The target is a DUF6950 domain-containing protein from Rhizobiaceae.

Target sequence: MLETFLAEASRSPLIWGVNDCAMMLANWWMHRHGVDPALHLRGVYSTELECLALVGGSGGILALVDQIASRTGARPVAYPIAGDIGVIEVHGQQFAAIMAPTGRWMVKASRGMAGYRCGHLKAWSV

Starting minibinder sequence: QKRFEVSKEKAELYKRGGRLLRYLGEKGAKGSENEEELEKKFKEFKKVAKELIKELKKKGNKYLLRLFEIQLKRYPNPKDIAEQYLKLVQ

In silico complex, binder last:
Amino acid sequence: MLETFLAEASRSPLIWGVNDCAMMLANWWMHRHGVDPALHLRGVYSTELECLALVGGSGGILALVDQIASRTGARPVAYPIAGDIGVIEVHGQQFAAIMAPTGRWMVKASRGMAGYRCGHLKAWSV
Amino acid sequence: QKRFEVSKEKAELYKRGGRLLRYLGEKGAKGSENEEELEKKFKEFKKVAKELIKELKKKGNKYLLRLFEIQLKRYPNPKDIAEQYLKLVQ
């Protein structure tokens, strides 16, 4: 399930408000648990500029993901495993990411997916 | 990595689906809309989702296809959408 999800996410076109960096985590939760943790955000934004405004208004990507995870009941973990979600920092920027079986944090990008071997600011069990 | 393969028409269909879902959540949670109007909007959402599923099957995009299938299965009535929305905004 996870490998197929990540492979198909990598091949899917980027659609702001549907499968972007933050929504990818919500979509993965839906695949695992059958509940949409970002239902309240569906239709709220549909462009990159609108997404950045939402993220900024929430206090950043970590703040946004932490709030959603808390309301959804996602358990924080210190040692994430494949399929867990997290927020990482790369080159001074925060990204929402999914832990791949390879041990890389996978981030949805405009041209597919980027994978990083790095620590995390916070992670949650999925 | 062909994000540019998404046509403008298909992008607007995704956006329309999202706006319908938001409308159902917001109006349903408030309880201010009559039940008939919410049912009409829910039928529109299902129509948009089914159209997207048809297009995604053509392209072989199981990831996005499954998302809409899960939403249709998980939220069979407009009040199910409203219930989830309320949980997330509190």

All structures and effects on binding described here are computed predictions, not measurements.

Problem: Binder Leu21 rests on target Leu39 and Arg42, Leu67 on Asn27 and Met30, and Leu88 on Pro37, Leu39 and His40. Could Leu21Tyr, Leu67Phe and Leu88Lys together boost predicted binding?

Solution: No, they likely reduce it greatly. No reliable complex emerges, and this variant cannot single out a cause. The starting design remains the parent, the best design so far.

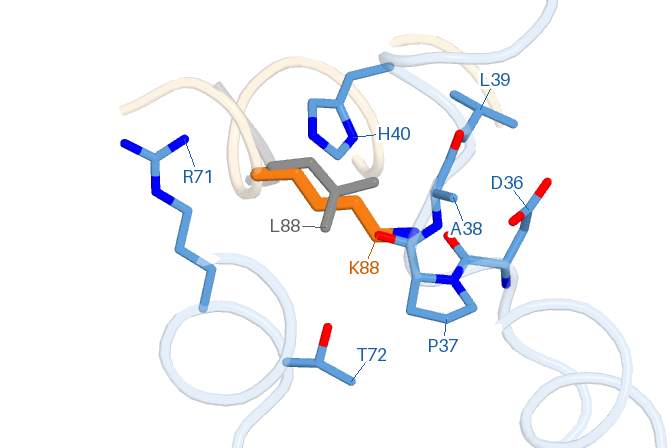
Leu88Lys overlaid on the parent's pose near target Pro37, Leu39 and His40, with the old side chain gray, the new orange and target residues blue. These views use one predicted model apiece and draw its polar contacts as dashes; a bond that most other predictions lack is treated as absent in the text.

Problem: Binder Tyr14 touches target Ile15 and Val18, Arg74 touches Gly34, and Tyr75 hydrogen-bonds to the Asp36 backbone. Do Tyr14Ile, Arg74Leu and Tyr75Phe weaken the modelled interaction?

Solution: Yes, they weaken it. Leu74 adds target Met30 and Val35, but Ile14 misses Ile15, and Phe75 trades the hydrogen bond for contact with Leu39. Either loss could contribute.

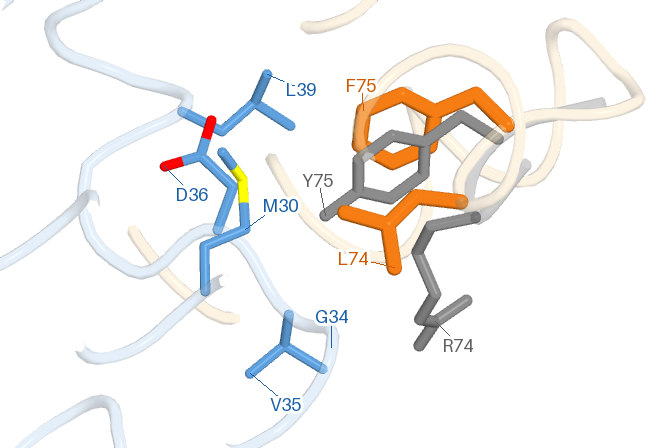
Arg74Leu and Tyr75Phe with target Met30, Gly34, Val35, Asp36 and Leu39.

Problem: Besides its packing, binder Leu88 makes a backbone hydrogen bond to target Arg71. Explain whether Leu88Lys alone gains or loses predicted affinity.

Solution: It loses a great deal, again leaving no trustworthy pose. A charged lysine probably suits the nonpolar Pro37 and Leu39 surface poorly, and target Arg71 may repel it.

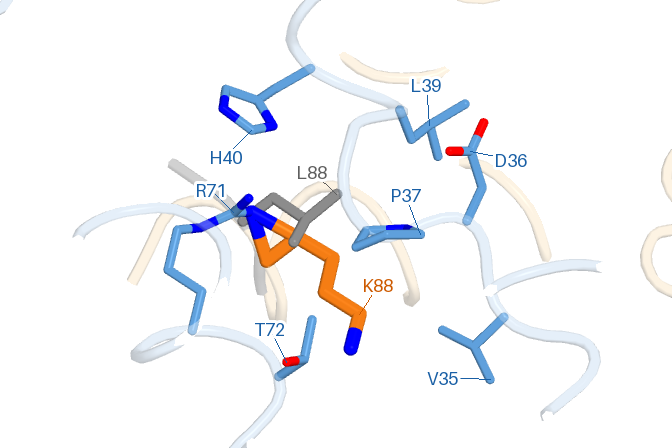
Leu88Lys with target Pro37, Leu39, His40 and Arg71.

Problem: Binder Tyr14 spans target Ile15 and Val18. Is the Tyr14Val variant expected to bind more tightly than the parent?

Solution: No, less tightly. Like isoleucine earlier, valine reaches only Val18, suggesting that short, branched side chains cover this patch less well.

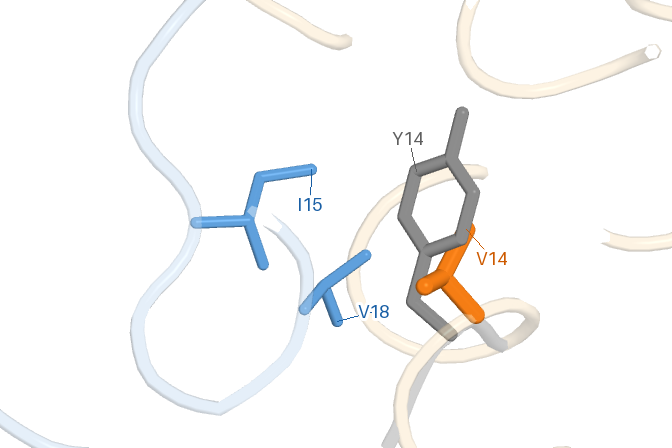
Tyr14Val with target Ile15 and Val18.

Problem: Binder Tyr85 lies against target His40. Could Tyr85Gln boost predicted binding?

Solution: No, it likely reduces binding sharply, and the binder cannot be placed with confidence. The ring may supply a packing surface that flexible, polar glutamine lacks.

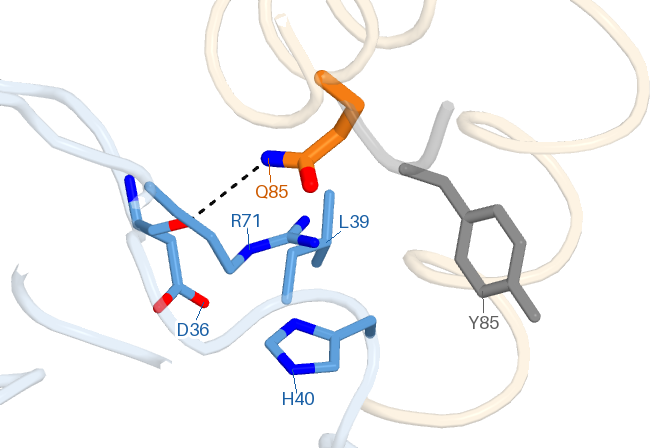
Tyr85Gln with target Leu39 and His40.

Problem: Binder Gln71 touches target Met30 and hydrogen-bonds to Asp36. Does Gln71Tyr weaken the modelled interaction?

Solution: No, the interaction tightens greatly. Tyr71 keeps both contacts and also packs against Asp36 and Leu39, probably because it combines a hydrogen-bond donor with a broad ring. This variant becomes the parent.

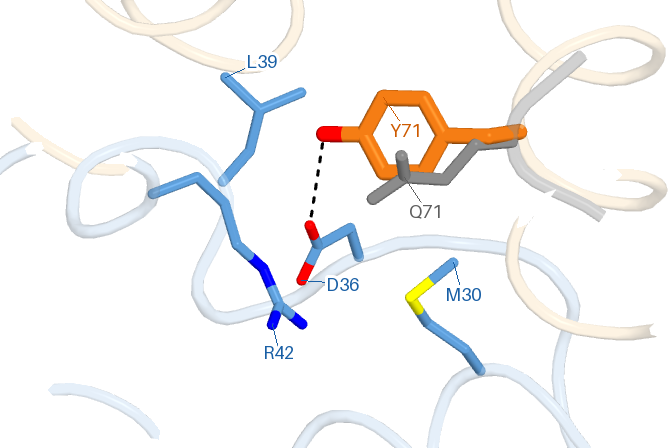
Gln71Tyr with target Met30, Asp36 and Leu39.

Problem: Binder Tyr63 sits among target Phe5, Glu8, Ala9 and Asn19 and hydrogen-bonds to Asn27. Explain whether Tyr63Trp gains or loses predicted affinity.

Solution: It loses heavily. Trp63 gives up Ala9 and merely touches Asn27. Its double ring may be too bulky to settle here.

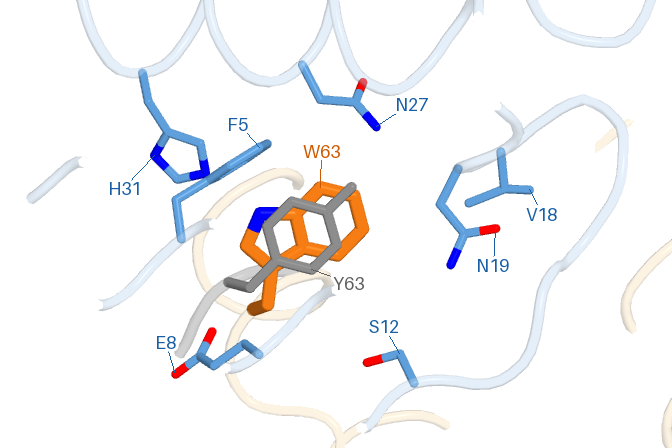
Tyr63Trp with target Phe5, Glu8, Asn19 and Asn27.

Problem: Binder Lys15 touches target Ser46, Asn61 grazes Glu8 and Ser12, and Gln84 contacts Leu39 and hydrogen-bonds to the Asp36 backbone. With Lys15Arg, Asn61Val and Gln84His, is the variant expected to bind more tightly?

Solution: Yes, more tightly. Arg15 adds hydrogen bonds to the backbones of target Trp16 and Ser46, His84 preserves glutamine's contacts, and Val61 only brushes Glu8. The new bonds may help, though no edit is isolated. All three join the parent.

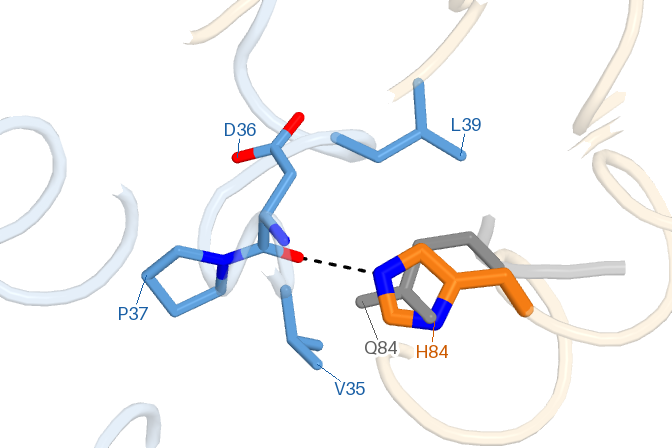
Gln84His with target Asp36 and Leu39.

Problem: Binder Arg3 has no lasting contact, Gly18 skims target Arg42, and Leu67 now packs against Met30, Asp36 and Arg42. Could Arg3Phe, Gly18Ala and Leu67Asn boost predicted binding?

Solution: No, they likely reduce it greatly. Phe3 hardly reaches the target, Ala18 meets Arg42, and Asn67 hydrogen-bonds to Asp36 but leaves Met30 and Arg42. Lost hydrophobic packing is one possible cause.

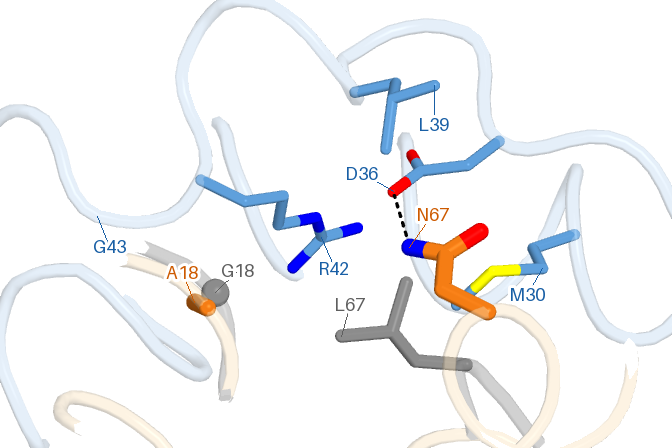
Leu67Asn and Gly18Ala with target Met30, Asp36 and Arg42.

Problem: The binder's last residue, Gln90, makes no consistent target contact. Does Gln90Asn weaken the modelled interaction?

Solution: Yes, it weakens it. Asn90 only grazes target Arg71, which explains little. Elsewhere, binder Arg15 loses both hydrogen bonds, perhaps through a shift in pose.

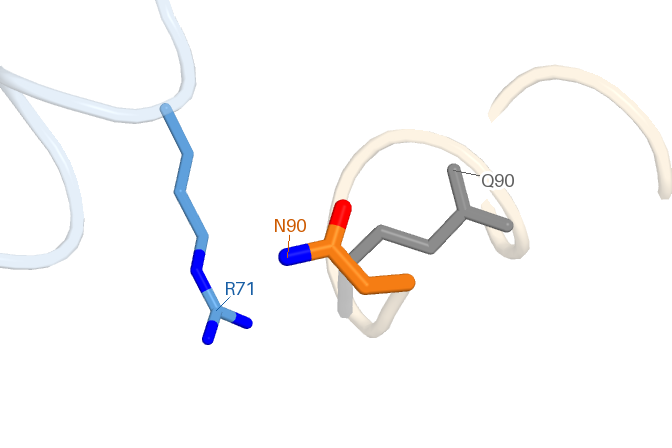
Gln90Asn with target Arg71.

Problem: Binder Leu64 touches target Val18, Tyr71 hydrogen-bonds to Asp36, and Val89 touches His40. Explain whether Leu64Val, Tyr71Asn and Val89Pro together gain or lose predicted affinity.

Solution: They lose much affinity. Pro89 adds target Gln67 and Arg71, but Val64 leaves Val18, and Asn71 touches only Met30. These shorter side chains may fall short of their partners, though their separate effects are unknown.

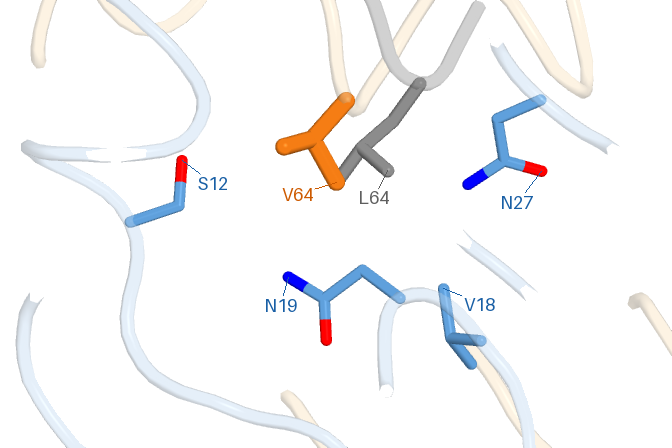
Leu64Val with target Ser12, Val18 and Asn19.

Problem: Binder Lys62 lightly brushes target Glu8 and His31. Is the Lys62Gly variant expected to bind more tightly?

Solution: No, far less tightly. Gly62 makes a backbone hydrogen bond to Glu8, while binder Arg15 loses its two. Glycine may loosen the third helix, and it removes a positive charge near Glu8.

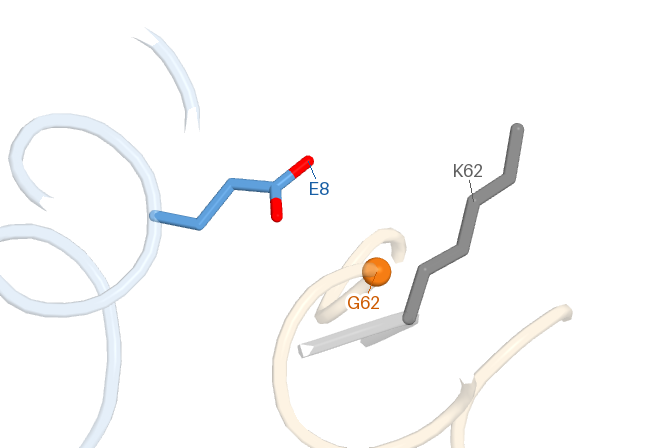
Lys62Gly with target Glu8.

Problem: Binder Arg15 hydrogen-bonds to the backbone at target Trp16 and Ser46, Arg74 does so at Gly34, and Leu21 scarcely meets Leu39. Could Arg15His, Leu21Lys and Arg74Tyr boost predicted binding?

Solution: No, they likely reduce it greatly, leaving no dependable pose. Removing two long hydrogen-bond donors may matter, as may placing a charge at position 21.

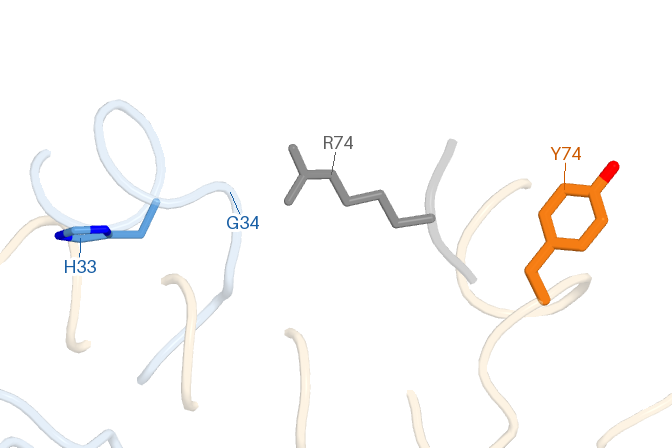
Arg74Tyr overlaid on the parent's pose near target His33 and Gly34.

Problem: Binder Arg15 bonds to target Trp16 and Ser46, His84 bonds to Asp36, and Leu72 has no regular target partner. Do Arg15Lys, Leu72Ile and His84Gln weaken the modelled interaction?

Solution: Yes, greatly. Lys15 and Gln84 still touch Ser46 and Leu39, respectively, but make none of those hydrogen bonds. This suggests the Arg15 and His84 pair is useful, although Ile72, still without a partner, could disturb the fold.

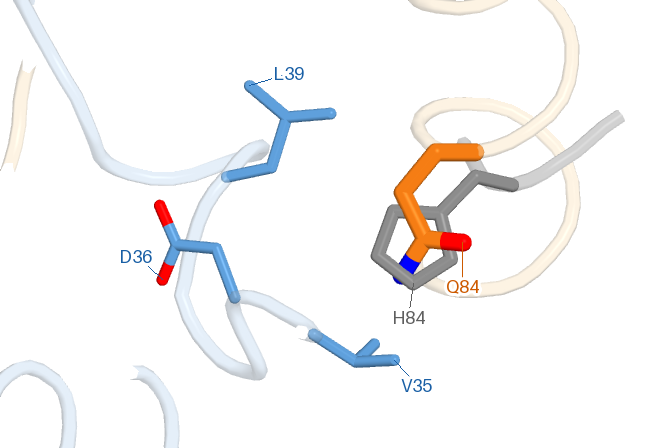
His84Gln with target Asp36 and Leu39.

Problem: Binder Glu5, in a loop, grazes target Pro13. Explain whether Glu5Tyr gains or loses predicted affinity.

Solution: It loses a great deal. Tyr5 finds no stable contact, and binder Tyr63 parts from target Ser12. The contacts do not explain so large a drop.

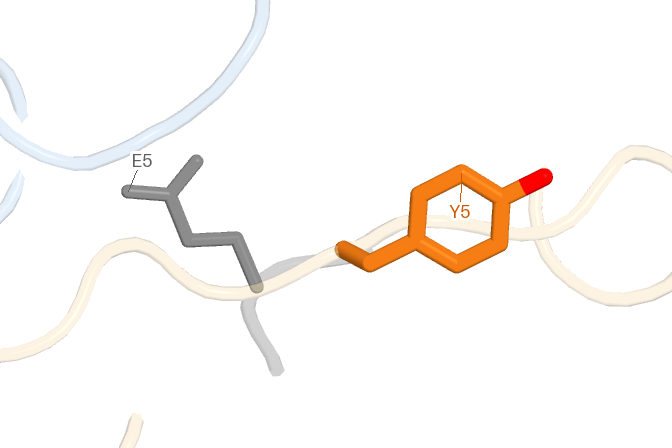
Glu5Tyr with the parent overlaid on the variant's pose, and no target residue near enough to draw.

Problem: Binder Tyr63 now packs against target Phe5, Glu8, Ala9 and Ser12, and hydrogen-bonds to Ser12 and Asn19. Is the Tyr63Phe variant expected to bind more tightly?

Solution: No, about as tightly, so the parent stays. Phe63 retains Phe5 and Glu8 but drops both of those hydrogen bonds. Set beside the tryptophan result, this suggests that ring size matters more than the hydroxyl.

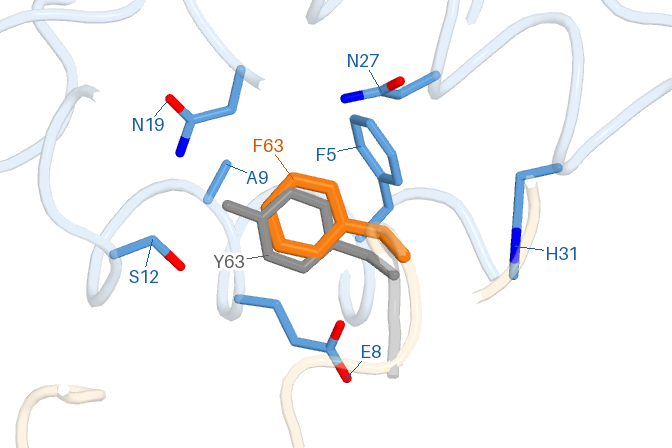
Tyr63Phe with target Phe5, Glu8, Ser12 and Asn19.

The best design carries Lys15Arg, Asn61Val, Gln71Tyr and Gln84His, and is predicted to bind far better than the start.

Final sequence: QKRFEVSKEKAELYRRGGRLLRYLGEKGAKGSENEEELEKKFKEFKKVAKELIKELKKKGVKYLLRLFEIYLKRYPNPKDIAEHYLKLVQ

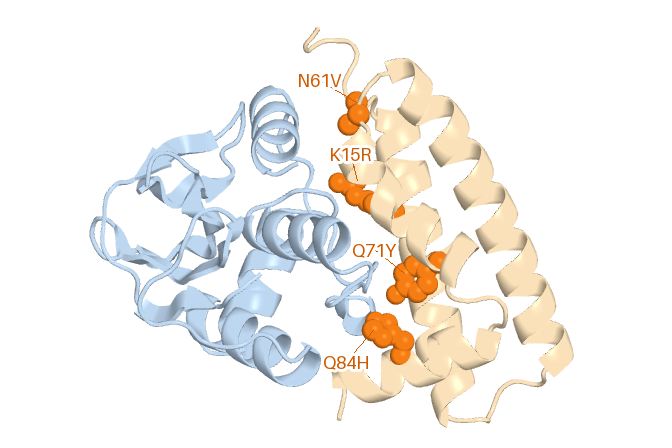
The final complex, with the target pale blue, the binder pale orange and changed side chains as orange spheres.

Against this target, the predictions favor tyrosine at binder position 71, packing on and hydrogen-bonding to target Asp36. They also favor a single aromatic ring at 63 against Phe5 and Glu8, tyrosine at 14 against Val18, and Tyr85 and Leu88 over the target's Pro37, Leu39 and His40 patch.

With less certainty, since the edits came in groups, they favor leucines at binder positions 64 and 67 against target Val18 and Met30, and hydrogen-bond donors facing the target's backbone: Arg15 to Trp16 and Ser46, Arg74 to Gly34, and His84 to Asp36.

The predictions argue against lysine at binder position 88, glutamine at 85, tryptophan at 63, valine at 14 and glycine at 62. Positions with little contact also call for care, since both Glu5Tyr and Gln90Asn lower predicted binding.